Researcher: The target is an archaeal transcriptional regulator of the Lrp/AsnC family, possibly a single domain of it: MNESITAYVLIKTEVGKTDFVLKDILDIPKVSKGTMVTGDYDIVVEIVSDSVDDILSTVAQEIRQIRDVTETKTLIGTKLPSYSPRGNL

The starting design is a 63-residue minibinder: MSEEENMRELRRVLIAAVPKARERIAELRRNRGDDPRARELIRNLESMIEDFQDKLRELDRAA

Here is the predicted structure of the unmutated complex.
Amino acid sequence: MNESITAYVLIKTEVGKTDFVLKDILDIPKVSKGTMVTGDYDIVVEIVSDSVDDILSTVAQEIRQIRDVTETKTLIGTKLPSYSPRGNL
Amino acid sequence: MSEEENMRELRRVLIAAVPKARERIAELRRNRGDDPRARELIRNLESMIEDFQDKLRELDRAA
Repeated sequence: MNESITAYVLIKTEVGKTDFVLKDILDIPKVSKGTMVTGDYDIVVEIVSDSVDDILSTVAQEIRQIRDVTETKTLIGTKLPSYSPRGNL
Repeated sequence: MSEEENMRELRRVLIAAVPKARERIAELRRNRGDDPRARELIRNLESMIEDFQDKLRELDRAA
């Protein structure tokens, strides 16, 4: 079964730099989504690829190379999540 | 796909990801070991390996 791999990258930024980091992240070709979040992390990034090598390159060589990124944590999934539709019986 | 099938597939992906990241580290050390940028890439890859191994330990405890 050929399935895409989805990775979520949790990113901490320097104080006051989250907007700049997000703009740089969104220029990365393999990044499908990037969103500011609240909590212990400042940005959540989604990477969808057929290749673990693409995920490694995107995080290590592109995301973590951005100035003012202070920490990342990479969460790997194996397929689209099971949806939990709101309002279903 | 059942929850058990999802967990097995996730485990397979993580088991494959660790040696791929280690191979990249080894190549960086061989080719650019004294380069500060290469040392930073190695640290980034080591951090990713730690994330993957933490998840593998979690999956093993859930088994």

How does it sit?

Modeller: Every structure and binding outcome here is a computed prediction, not a measurement. Two binder helices lie against the target. On the first, Leu10, Val13 and Leu14 gather around target Ile76, while Lys20 and Arg24 form salt bridges with target Asp53. On the second, Met48 and Phe52 cover target Leu56 and Thr74, and Asn44 and Asp51 hydrogen-bond to the target's backbone. Each variant is compared with the parent sequence, the best design up to that point.

Researcher: Binder Ser47, on helix 2, grazes target Arg64 and Thr72. Is the p.Ser47Ile variant predicted to be a stronger binder than the starting design?

Modeller: Yes, stronger in the prediction, and it becomes the parent sequence. Ile47 still only grazes those residues, but binder Met48 gains contact with target Ile55. Isoleucine may help the helix settle against the target.

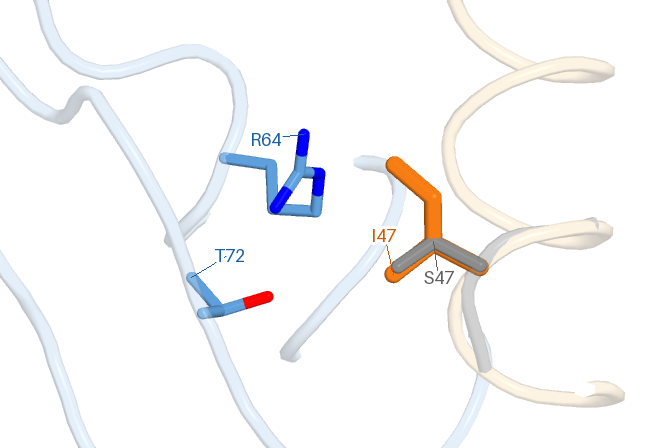
The p.Ser47Ile mutation beside target Arg64 and Thr72, with the old side chain gray, the new one orange and target residues blue. Throughout, dashed lines are the polar contacts of just the one model drawn; a bond that most other predictions lack is treated as absent in the text.

Researcher: Binder Arg24, on helix 1, touches target Leu56 and hydrogen-bonds to Ser57 and the Asp53 backbone. Does p.Arg24Trp improve or worsen predicted binding?

Modeller: Neither; it looks neutral, so Arg24 stays. Tryptophan lies against target Leu56, Ser57 and Gln61, and binder Leu41 reaches target Ala60. Added packing probably just offsets the lost hydrogen bonds.

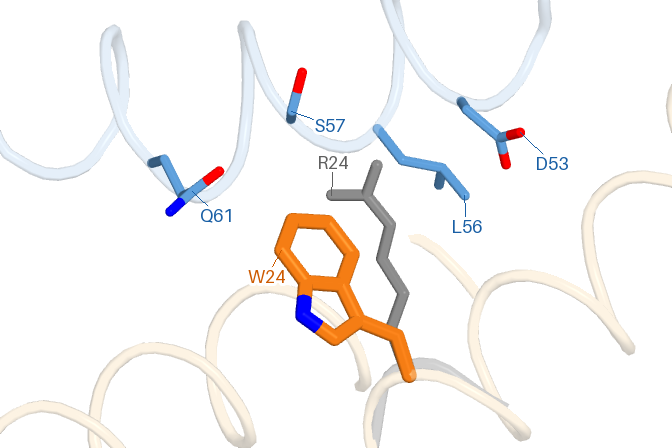
The p.Arg24Trp mutation with target Asp53, Leu56, Ser57 and Gln61.

Researcher: On binder helix 2, Asn44 hydrogen-bonds to target Arg64 and the Ala60 backbone, while Phe52 covers target Leu56, Thr74 and Ile76. Is p.Asn44Glu with p.Phe52Met expected to increase affinity?

Modeller: No; a large decrease is expected, and no reliable binding mode emerges. Glutamate cannot donate asparagine's hydrogen bond and methionine lacks the broad ring; either could be responsible.

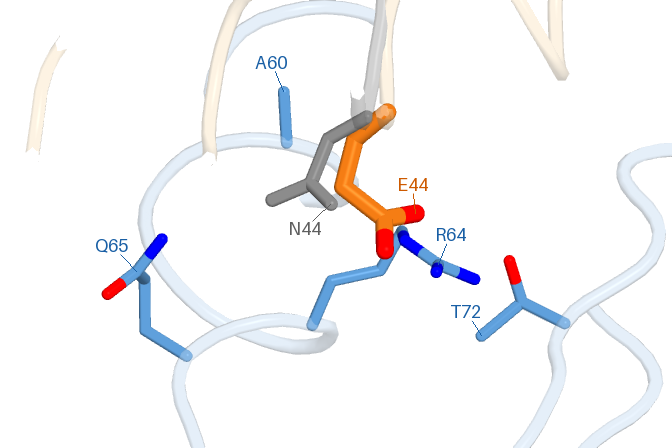
The p.Asn44Glu mutation, overlaid on the parent's pose, with target Ala60, Arg64, Gln65 and Thr72.

Researcher: On the same helix, Glu40 brushes target Arg64 and Gln65, while Asp51 touches target Lys73 and bonds to the Thr74 backbone. Is p.Glu40Trp with p.Asp51Glu modelled as a stronger binder?

Modeller: No, it is predicted to be far weaker, with an uncertain placement. The longer glutamate may spoil the backbone bond, though the bulky tryptophan could also contribute.

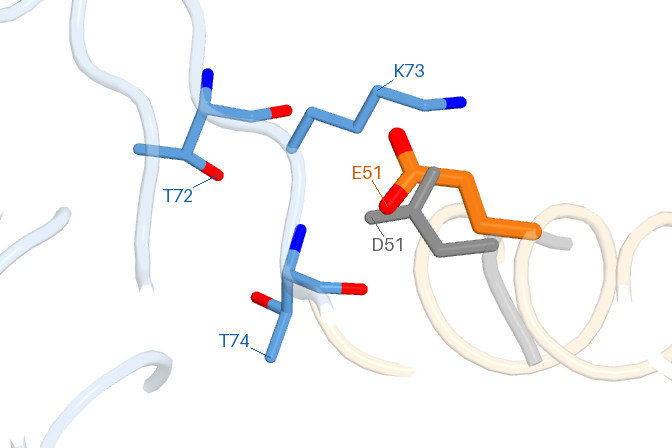
The p.Asp51Glu mutation, overlaid on the parent's pose, with target Thr72, Lys73 and Thr74.

Researcher: Binder Leu41, on helix 2, rests against target Gln61. Does p.Leu41Thr improve or worsen predicted binding?

Modeller: It worsens it, and the binder cannot be placed with confidence. Threonine is smaller and less suited to a helix, which may matter in this sequence.

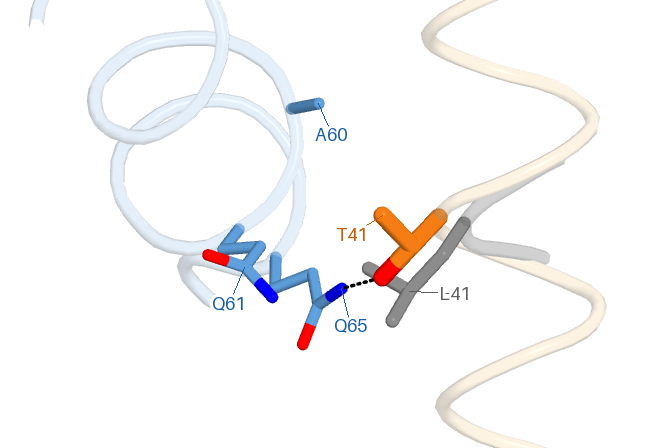
The p.Leu41Thr mutation with target Ala60, Gln61 and Gln65.

Researcher: Binder Ile47 lightly touches target Arg64 and Thr72. Is p.Ile47Trp expected to increase affinity?

Modeller: No; a large decrease is expected. There is no dependable pose to inspect, but a site that accepts serine and isoleucine may lack room for tryptophan.

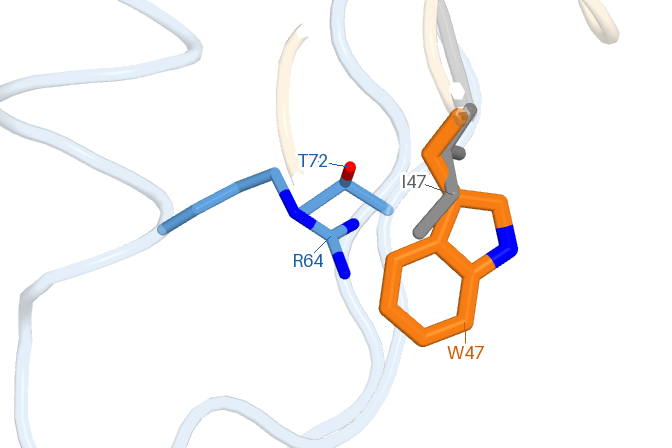
The p.Ile47Trp mutation with target Arg64 and Thr72.

Researcher: Binder Leu14, on helix 1, only skims target Ile76 in this parent sequence. Is the p.Leu14Phe variant predicted to bind more strongly?

Modeller: No, the prediction is weaker binding, with no settled pose. The rigid ring may fit poorly here, though no contacts establish that.

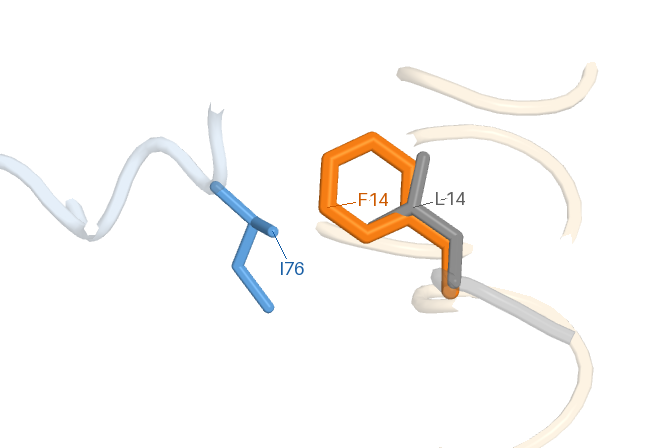
The p.Leu14Phe mutation, overlaid on the parent's pose, with target Ile76.

Researcher: Binder Asp54, on helix 2, just reaches target Lys73. Can you tell me whether p.Asp54Glu improves or worsens modelled binding?

Modeller: Neither; it looks neutral and is not kept. The longer side chain forms a salt bridge with Lys73, but such a pair at the interface's edge probably gains little over contact with water.

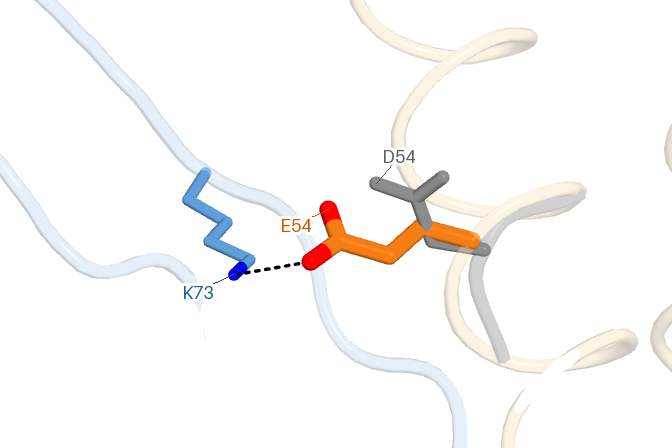
The p.Asp54Glu mutation with target Lys73.

Researcher: Binder Leu41 touches target Gln61, while binder Lys55, farther along helix 2, has no lasting target contact. Is p.Leu41Thr with p.Lys55Gln expected to increase affinity?

Modeller: Yes, a large increase is expected, and both mutations join Ile47 in the parent sequence. Gln55 lies against target Leu75 and hydrogen-bonds to the Ile76 backbone. Thr41 keeps the Gln61 contact and bonds to target Gln65, which binder Glu40 now also meets. Since p.Leu41Thr alone fares worse, Gln55 makes the difference, probably by fastening the helix to the target strand. Whether Thr41 helps once Gln55 is present remains unknown.

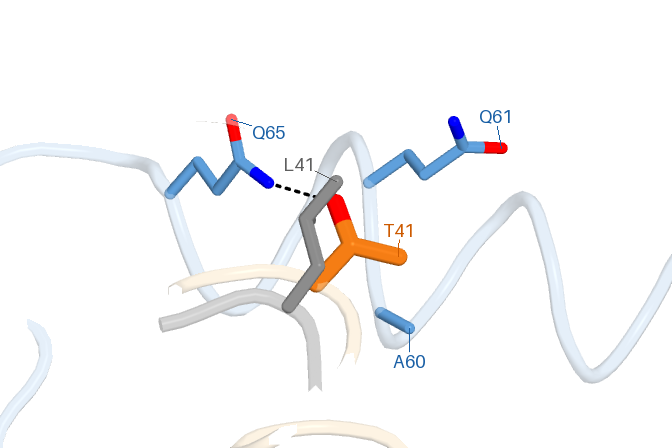
The p.Leu41Thr mutation with target Ala60, Gln61 and Gln65.

Researcher: Binder Gln55 now holds target Leu75 and Ile76, while binder Glu3, on helix 1, has no stable partner on the target. Is p.Glu3Gln with p.Gln55Phe predicted to be a stronger binder?

Modeller: No, far weaker in the prediction. Neither new residue engages the target steadily, and binder Met48 loses target Ile55. Phenylalanine's inability to make the backbone bond is the likelier cause, although the mutations are not separated.

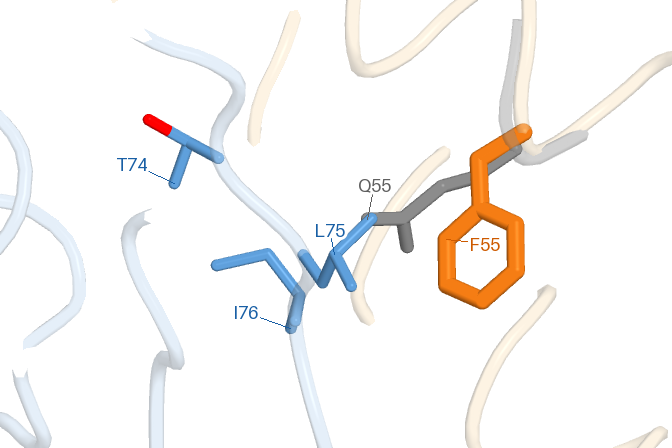
The p.Gln55Phe mutation with target Thr74, Leu75 and Ile76.

Researcher: Binder Phe52 spans target Leu56, Thr74 and Ile76. Does p.Phe52Asn improve or worsen predicted binding?

Modeller: It worsens it greatly, leaving no trustworthy pose. A small polar amide probably cannot replace a ring covering this largely hydrophobic patch.

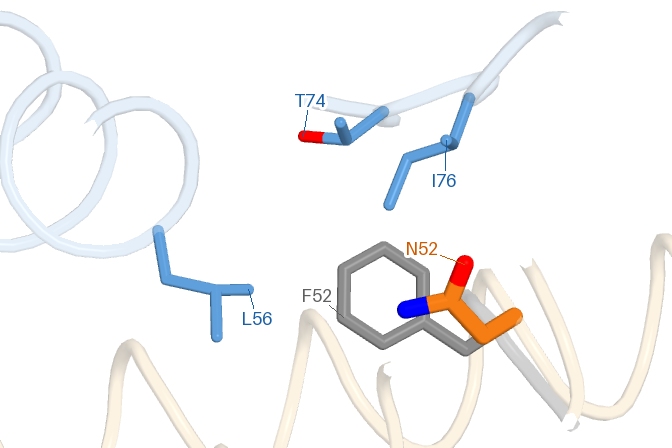
The p.Phe52Asn mutation with target Leu56, Thr74 and Ile76.

Researcher: Beside that ring, binder Asp51 touches target Lys73 and bonds to the Thr74 backbone. Is p.Asp51Thr with p.Phe52His expected to increase affinity?

Modeller: No; a large decrease is expected, and the placement is unresolved. Histidine may be too polar for the patch, and threonine may miss the backbone bond, but their effects cannot be told apart.

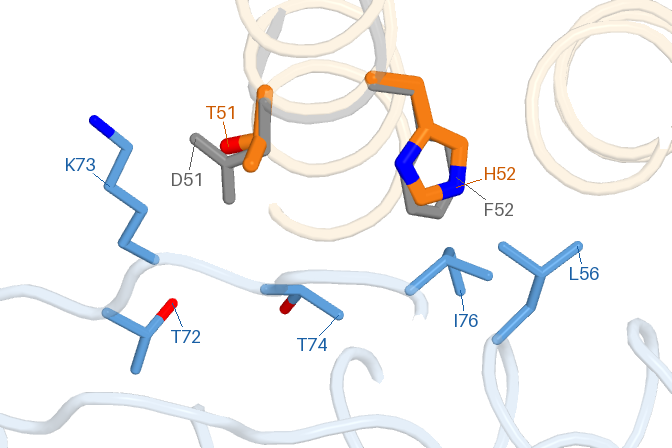
The p.Asp51Thr and p.Phe52His mutations, overlaid on the parent's pose, with target Leu56, Thr72, Lys73, Thr74 and Ile76.

Researcher: Binder Ser2, in the opening loop, makes no persistent contact, while Lys20, on helix 1, touches target Val52 and pairs with Asp53. Is p.Ser2Tyr with p.Lys20Met modelled as a stronger binder?

Modeller: No, it is modelled as equivalent, and neither is kept. Tyr2 meets target Tyr83, and Met20 rests on Val52 and Asp53 without the salt bridge. Either that bridge matters little or the new packing compensates.

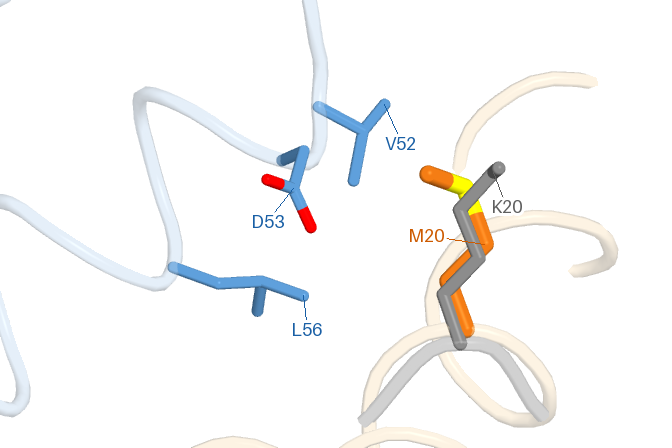
The p.Lys20Met mutation with target Val52, Asp53 and Leu56.

Researcher: On binder helix 1, Val13 touches target Ile5 and Ile76, while Arg24 pairs with target Asp53 and bonds to Ser57. Does p.Val13Ile with p.Arg24Trp improve or worsen predicted binding?

Modeller: It improves it, and both enter the parent sequence. Ile13 keeps the same partners, and Trp24 lies across target Leu56, Ser57 and Gln61. Fuller hydrophobic packing is a plausible reason. Trp24 alone looks neutral in an earlier parent sequence, so the gain could come from Ile13, the pairing or the changed background.

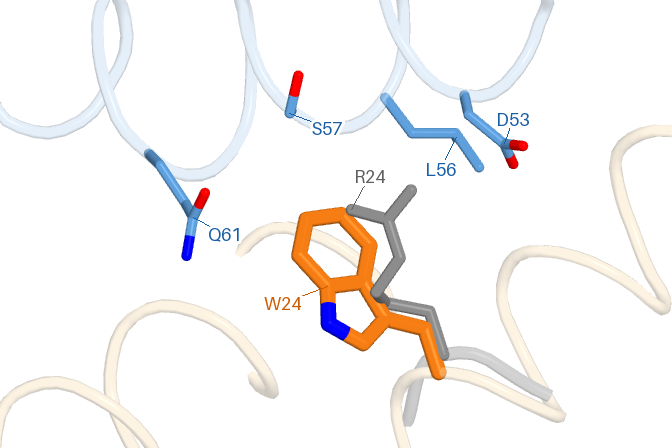
The p.Arg24Trp mutation with target Asp53, Leu56, Ser57 and Gln61.

Researcher: On the same helix, Asn6 brushes target Thr78, and Lys20 still meets target Val52 and Asp53. Is p.Asn6Gln with p.Lys20Arg expected to increase affinity?

Modeller: No; little change is expected, so the parent sequence stands. Gln6 skims target Thr78 and Pro81, while Arg20 keeps the salt bridge but loses the Val52 packing. Both mutations preserve side-chain chemistry, which may explain the result.

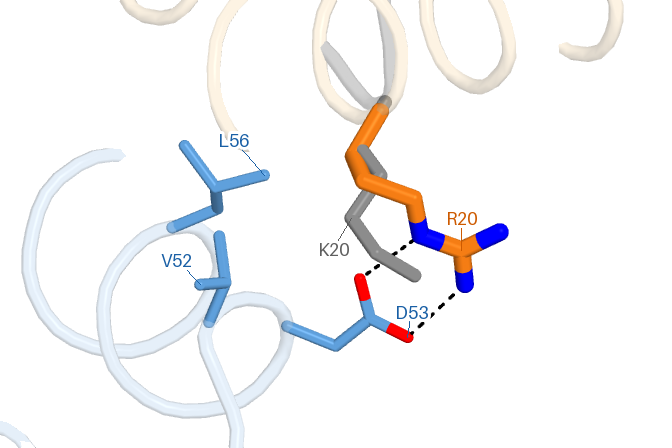
The p.Lys20Arg mutation with target Val52, Asp53 and Leu56.

Researcher: Binder Asn6 grazes target Thr78, and binder Leu14 now rests on target Ile76. Is p.Asn6Gln with p.Leu14Asn predicted to be a stronger binder?

Modeller: No, equivalent in the prediction, and neither is carried forward. Gln6 stays marginal and Asn14 still touches Ile76, though binder Phe52 loses target Thr74. Given the phenylalanine result at position 14, size may matter more there than hydrophobicity.

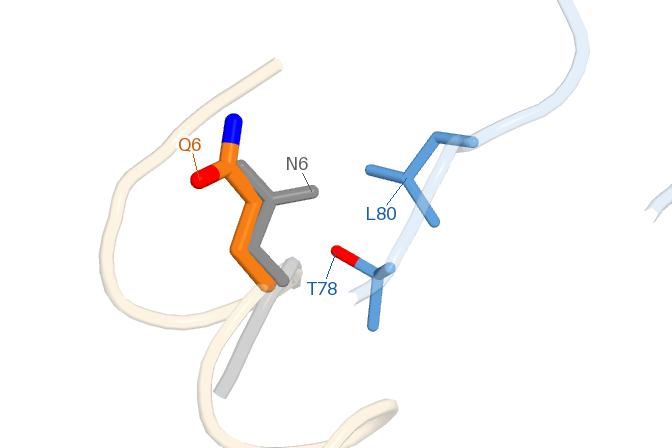
The p.Asn6Gln mutation with target Thr78 and Leu80.

Researcher: Which design comes out best overall?

Modeller: The one carrying p.Val13Ile, p.Arg24Trp, p.Leu41Thr, p.Ser47Ile and p.Lys55Gln. It is predicted to bind far better than the starting design, with a confidently modelled interface.

Its sequence is: MSEEENMRELRRILIAAVPKAREWIAELRRNRGDDPRARETIRNLEIMIEDFQDQLRELDRAA

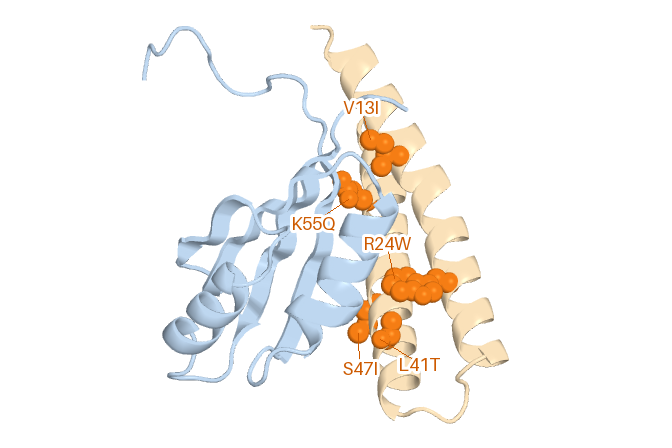
The final complex, with the target pale blue, the binder pale orange and side chains that differ from the start as orange spheres.

Researcher: What does this target want from a binder?

Modeller: The predictions favor hydrophobic cover over target Leu56 and Ile76. Binder Phe52 bridges the two, with Ala21, Trp24, Leu45 and Met48 around Leu56, and Leu10 and Ile13 on Ile76.

They also favor polar side chains that reach the target's backbone: binder Asn44 to Ala60, Asp51 to Thr74 and Gln55 to Ile76. Gln55 has the clearest support, since the other two change only in paired mutations. At binder position 47, isoleucine is preferred over serine. Salt bridges seem less decisive, as variants that add one at binder position 54 or remove one at 20 come out about level.

In the binder, the predictions argue against polar replacements for Phe52, large rings at positions 14, 47 and probably 55, threonine at 41 without Gln55, and changes that put the backbone hydrogen bonds at risk.